# A minibinder against an Acidobacteriota helicase-associated domain

The target is a helicase-associated domain-containing protein from an Acidobacteriota bacterium, possibly just one domain of it.

Target sequence: MQTRPHCTADCTGNKSNGDRLTKIAFVWHLIKEAHKRGIEETRKYRKKHGTANCPVKYITADGYRLGEWQSRIKQRRKKRKLSPKTIKELETLGFEWGKRQESRLKD

Starting binder, 80 residues: SREEFERFVQEEAEREAAYSDSWNEVMANVVGKAMDKEEGLDDIENEEGVKRFLSKHIDIFMRVHNRVMAAKRAAEAAAQ

Modelled complex:
Amino acid sequence: MQTRPHCTADCTGNKSNGDRLTKIAFVWHLIKEAHKRGIEETRKYRKKHGTANCPVKYITADGYRLGEWQSRIKQRRKKRKLSPKTIKELETLGFEWGKRQESRLKD
Amino acid sequence: SREEFERFVQEEAEREAAYSDSWNEVMANVVGKAMDKEEGLDDIENEEGVKRFLSKHIDIFMRVHNRVMAAKRAAEAAAQ
């Protein structure tokens, strides 16, 4: 029986027959780690470039597509899908949400 | 519909796999995009809400990602 994928391994996905609850927990872990990664890379970008918002096509030196992550985070704010904690973290870094997203957040 | 949702997941997994060899990264990105479409899911850090969403769709996510990444691996091996 395959176990859930390891969070450090990029080489294989060995989980076709794993415990359903284990699969759910693992994917939840992946979502949390991806969220943390995006905030960490935004902080690094700010330190290096002086502003938190990167171009939409920006990719970090190690291949992380930060620009796409930031685009999705703006869409989540627009749809009211961000926690106050996340909003505060990004605003502390000087992250800008854009005029269209600010207008919809008033609703 | 389940059919439309699976098509969405398939298309997104193929797109993400073009940019990453990491099963974990492809899965996280595709699930994140699917969660962005889900009405009523209000925070990615909402553990209970996210786990309910995952419970509804976990078989689709796993099946599609395993299929897409296996096909990519096979295509790369054949090209060598």

The site centres on a target helix presenting hydrophobic I24, V27, W28, L30 and I31, bordered by basic R20, K23, R65, R72 and R76. The binder lays its second and third helices over this patch, and the loop between them meets target K81 to S83.

All structures and changes in binding here come from computation, not measurement. Each step edits the reference, the best binder so far.

## 1. Position 58

With I to L at position 58, the binder is expected to bind about as tightly. In the third helix, I58 lies against target R20, K23, I24 and V27. Leucine loses V27 but keeps the others, apparently enough for a similar fit. The edit is not kept.

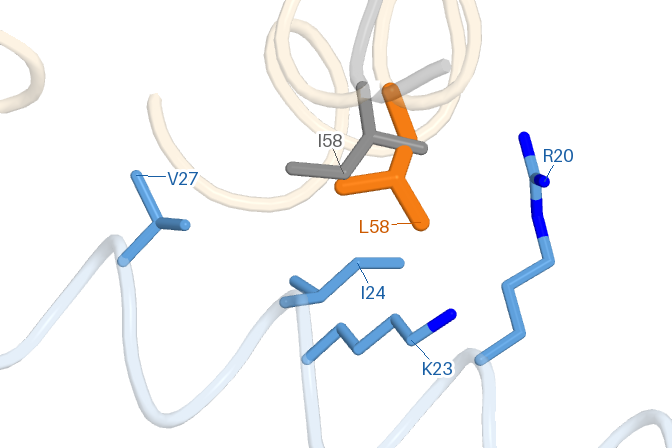
I to L at position 58 beside target R20, K23, I24 and V27, with the old side chain gray, the new orange and target residues blue. Each close-up shows one of several predicted models, with close polar atoms joined by dashes; the text goes by what most predictions agree on, which may be fewer bonds.

## 2. Positions 31, 55 and 62

Combining V to I at position 31, S to E at 55 and M to S at 62 probably impairs binding, by prediction. Binder residue 31 still meets target V27 and I31, and E55 adds contact with target I24. Binder S62 trades packing against target K23 for a hydrogen bond. The second helix loses contacts with target F26, V27 and R72, which may explain the decline. The reference stands.

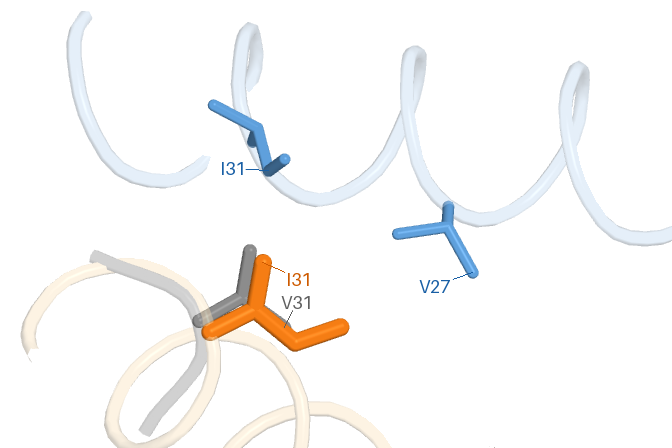
V to I at position 31, with target V27 and I31.

## 3. Positions 35, 45 and 55

Swapped into the reference, M to K at position 35, E to S at 45 and S to N at 55 greatly impair predicted binding. Beforehand, binder M35 grazes target I31 and K81, E45 forms a salt bridge with target K85, and the S55 backbone bonds to target R20. The variant cannot be placed reliably and is dropped. Its more positive charge may suit this basic site poorly.

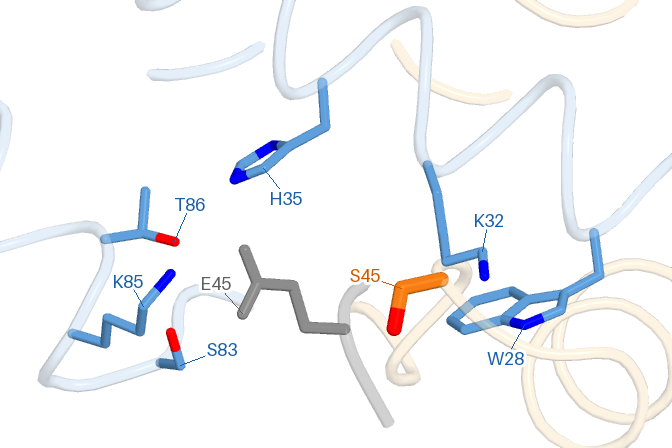
E to S at position 45, overlaid on the earlier pose, with target W28, H35, S83 and K85.

## 4. Positions 25, 51 and 54

For E to D at position 25, K to Y at 51 and L to Y at 54, the prediction flags a possible large loss of affinity. Binder K51 and L54 normally rest against target I24 and W28, where tyrosines may be too bulky. No dependable pose emerges to check this, and the edits are discarded.

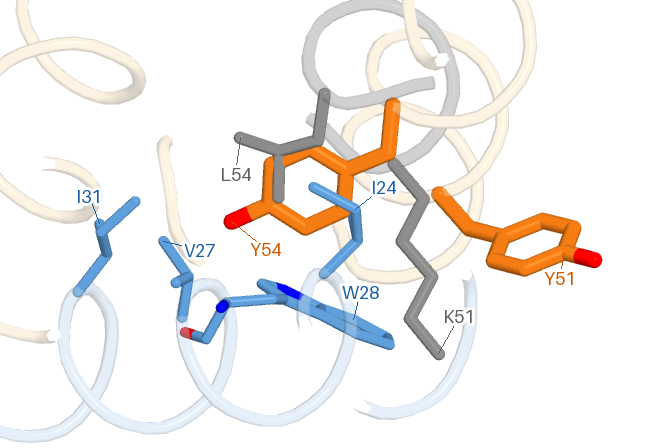
L to Y at position 54 and K to Y at 51, with target I24, V27, W28 and I31.

## 5. Positions 25, 35 and 43

The modelled effect of E to Y at position 25, M to F at 35 and D to A at 43 is a large reduction in binding. Tyrosine gains packing against target Y64, but phenylalanine finds no lasting partner, and alanine gives up the aspartate's hydrogen bond to the target S83 backbone. The binder shifts, and its M27 leaves target V27 and L30, a plausible cost. None is kept.

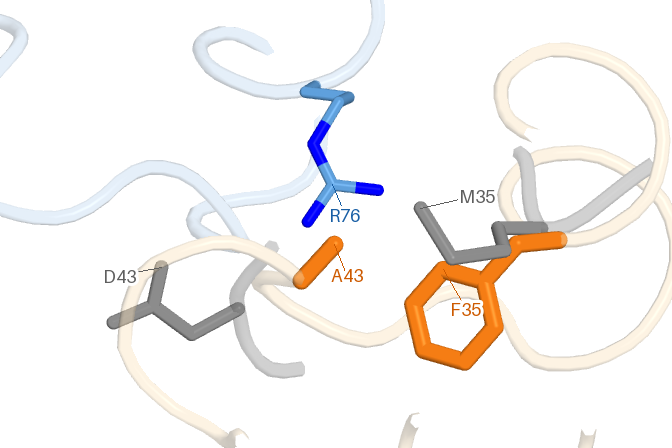
D to A at position 43 and M to F at 35, with target R76 and the old binder overlaid on the new pose.

## 6. Positions 25, 38 and 54

With E to R at position 25, E to P at 38 and L to N at 54, the binder is expected to bind far less tightly. Its placement is uncertain, and it is dropped. Arginine adds positive charge, proline may distort the loop that bonds to target K81, and asparagine puts a polar group where leucine covers target I24, V27 and W28. Any could contribute.

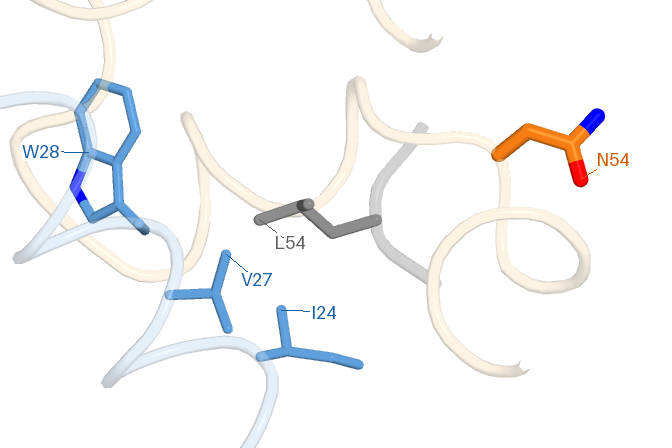
L to N at position 54, overlaid on the earlier pose, with target I24, V27 and W28.

## 7. Position 28

A to W at position 28 is predicted to impair binding. Alanine, in the second helix, sits against target L30. Tryptophan reaches much further, to target residues including I31, H35, W69 and R76, but the pose moves and binder M27 and V31 both lose target V27. The large ring seems to gain contacts at the expense of the central fit, and alanine stays.

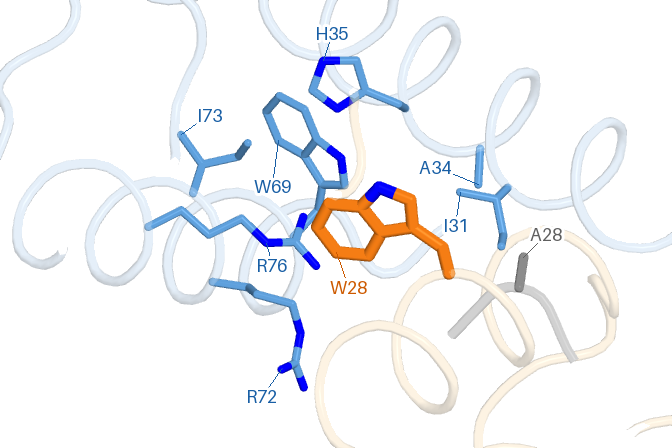
A to W at position 28, with target I31, H35, W69, R72 and R76.

## 8. Position 45

Swapped into the reference, E to D at position 45 hardly alters computed binding. The shorter loop side chain exchanges a salt bridge with target K85 for hydrogen bonds to target S83 and T86, apparently an even trade. Glutamate stays.

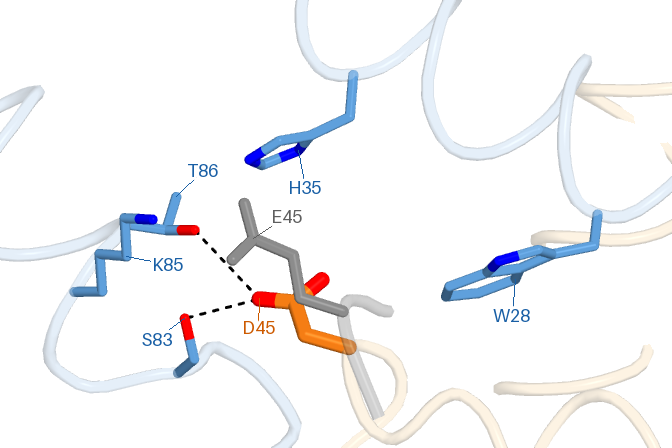
E to D at position 45, with target S83, K85 and T86.

## 9. Position 55

For S to A at position 55, the prediction suggests little change in affinity. This third-helix residue bonds to target R20 through its backbone, which alanine does too. The reference stands.

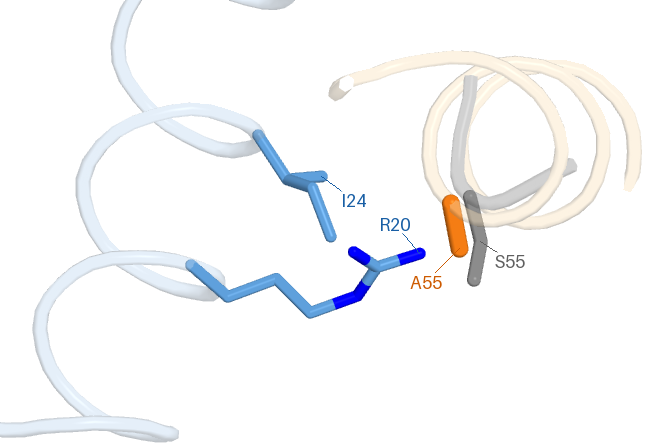
S to A at position 55, with target R20 and I24.

## 10. Position 25

The predicted effect of E to D at position 25 is roughly neutral. Glutamate only brushes target Y64, and aspartate makes no persistent contact. The edit is not kept, but it points to the tyrosines as the likelier trouble in step 4.

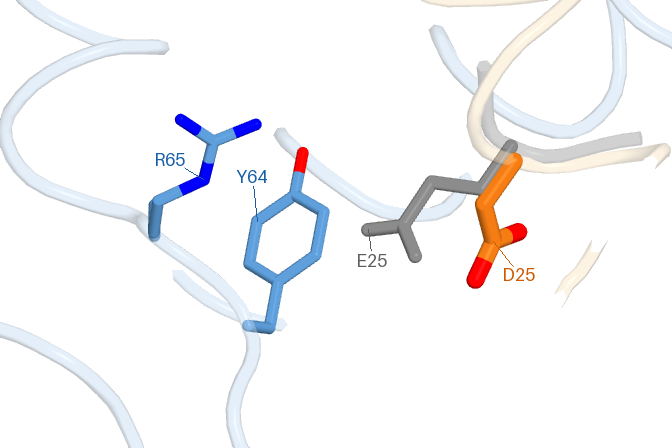
E to D at position 25, with target Y64 and R65.

## 11. Position 22

With S to D at position 22, the binder is expected to bind more tightly. Neither residue holds a contact with the target. Elsewhere, binder G32 and I44 engage target R76, and binder E45 switches from target K85 to S83. Aspartate may stabilise the start of the second helix or complement the target's positive charge, though the contacts establish neither. This variant becomes the reference.

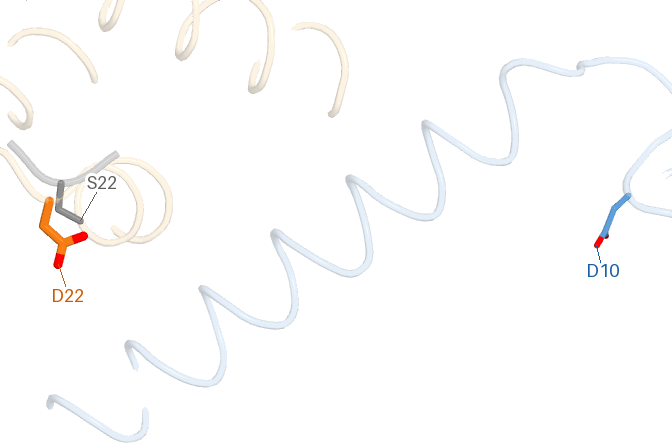
S to D at position 22, with target D10.

## 12. Position 32

G to T at position 32 probably makes little difference to modelled binding. Glycine, in the second helix, offers target R76 a backbone hydrogen bond. Threonine instead touches target I31 and bonds to R72, seemingly a balanced exchange. Glycine stays.

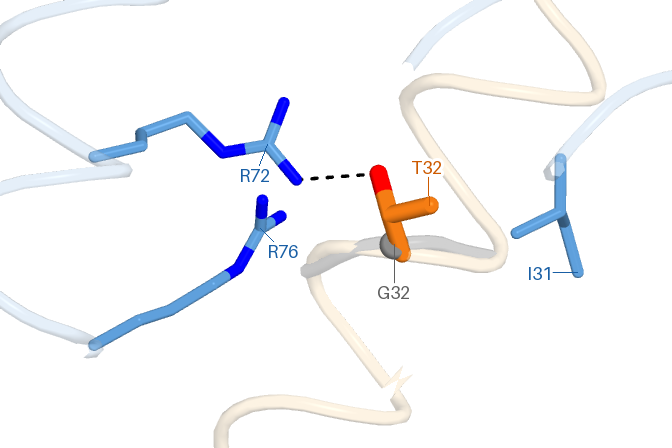
G to T at position 32, with target I31, R72 and R76.

## 13. Positions 36, 47 and 58

Placed in the reference, D to G at position 36, E to Q at 47 and I to L at 58 sharply weaken predicted binding. No trustworthy pose results. Since leucine was tolerated in step 1, suspicion falls on the lost acids: binder D36 pairs with target R76, and binder E47 lies against target W28. Glycine may also loosen the second helix. All are discarded.

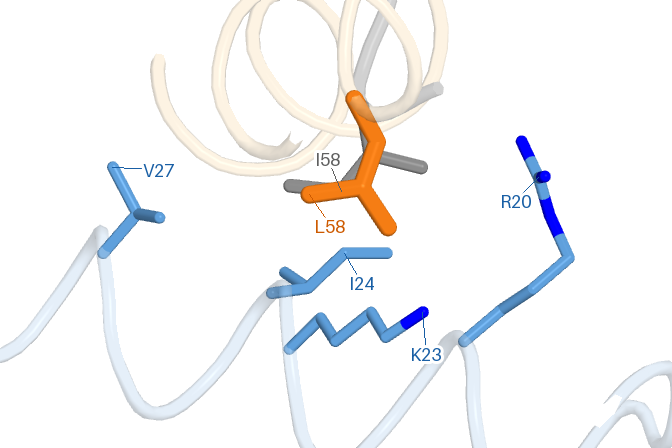
I to L at position 58, with target R20, K23, I24 and V27.

## 14. Positions 25, 43 and 55

For E to D at position 25, D to G at 43 and S to A at 55, the prediction flags a possible affinity gain. Their own contacts change little. However, binder I44 now meets target I31 and binder E45 bonds to the target S83 backbone, while some contact with target R76 is lost.

Glycine may let the loop settle closer. The other two edits were neutral alone, but no variant isolates G43. All three enter the reference.

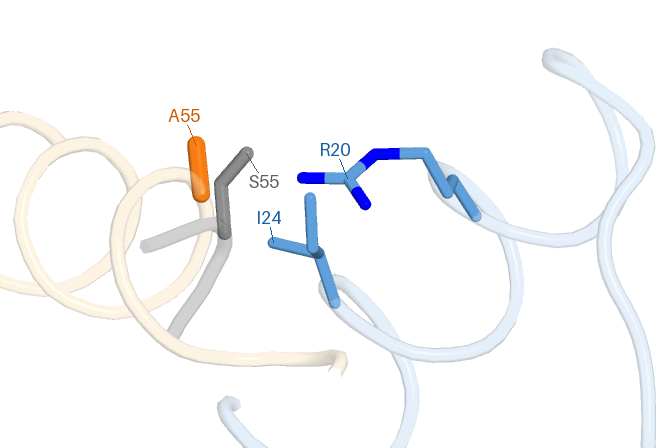
S to A at position 55, with target R20 and I24.

## 15. Position 37

Against the new reference, the computed effect of K to E at position 37 is about neutral. Neither side chain, at the end of the second helix, engages the target, so extra negative charge does not seem to help everywhere. Lysine stays.

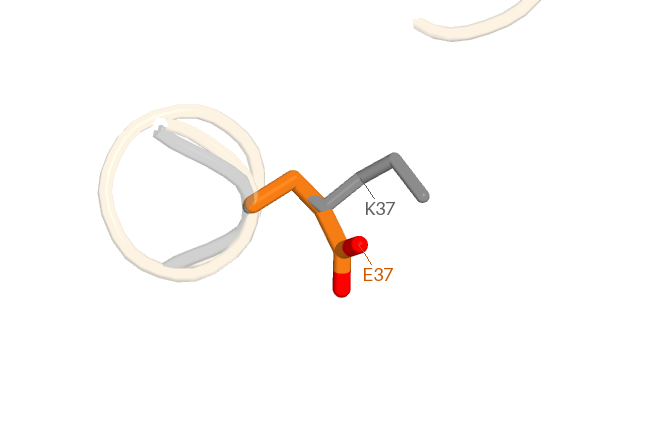
K to E at position 37, with no target residue near enough to draw.

## 16. Positions 25, 37 and 41

With D to E at position 25, K to E at 37 and L to A at 41, the binder is expected to bind about as tightly. The glutamates only skim target Y64 and K79, and alanine preserves the loop's backbone bond to target K81. Packing gains and losses elsewhere may offset each other. The reference stands.

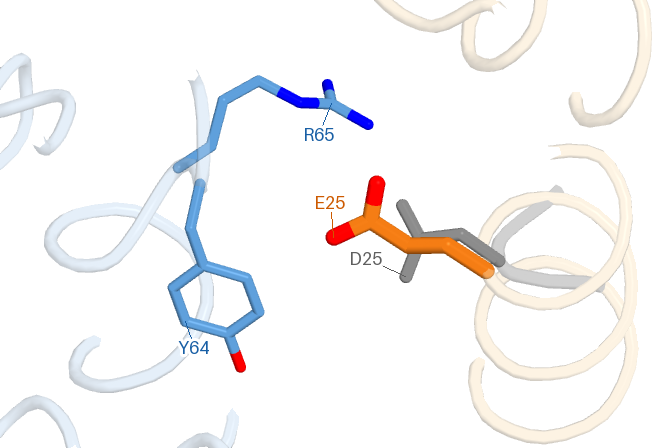
D to E at position 25, with target Y64 and R65.

## 17. Position 76

E to K at position 76 is predicted to make little difference to binding. This part of the binder's third helix lies away from the target, which probably explains why a charge reversal is tolerated. The edit is not kept.

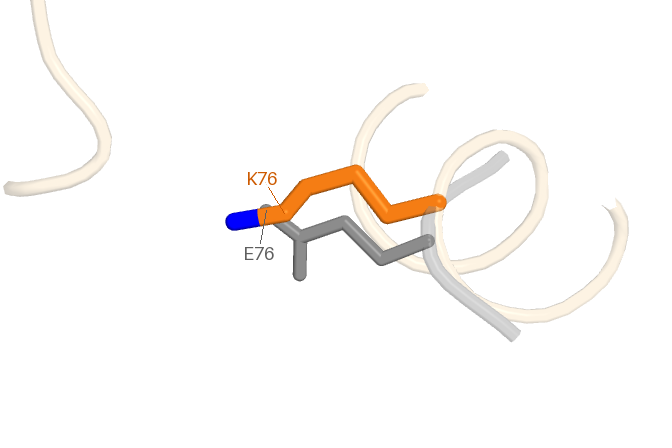
E to K at binder position 76, with no target residue near enough to draw.

## What the target wants

The best design overall comes from step 14. It carries D22, D25, G43 and A55, and is predicted to bind better than the start, with a confidently modelled interface.

Final sequence: SREEFERFVQEEAEREAAYSDDWNDVMANVVGKAMDKEEGLDGIENEEGVKRFLAKHIDIFMRVHNRVMAAKRAAEAAAQ

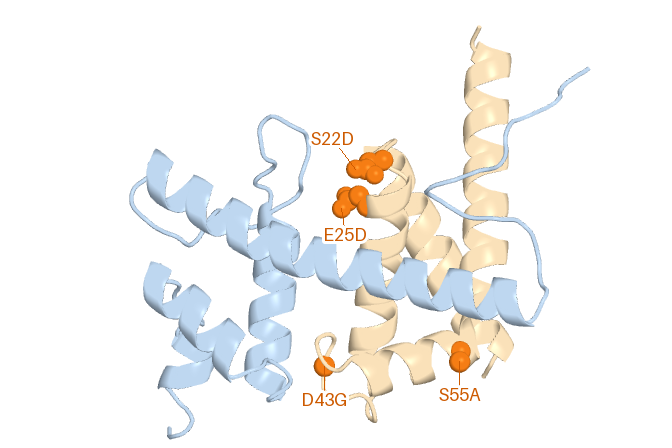
The final complex, with the target pale blue, the binder pale orange and side chains that differ from the start as orange spheres.

The predictions favor moderately sized hydrophobic side chains over the target's I24 to I31 patch, supplied by binder M27, V31, I44, V50, L54 and I58, with a small residue at 28. Around them, binder acids E16, D36 and D59 pair with target R65, R76 and R20, respectively. Aspartate is favored at binder position 22, either acid serves at 45, and glycine at 43 may help the loop meet target S83. Binder positions 41 and 55 bond through their backbones and accept alanine.

The predictions disfavor tryptophan at binder position 28. Less certainly, because those edits came in groups, they also argue against bulky or polar replacements for L54 and against removing the acids at 36, 45 and 47.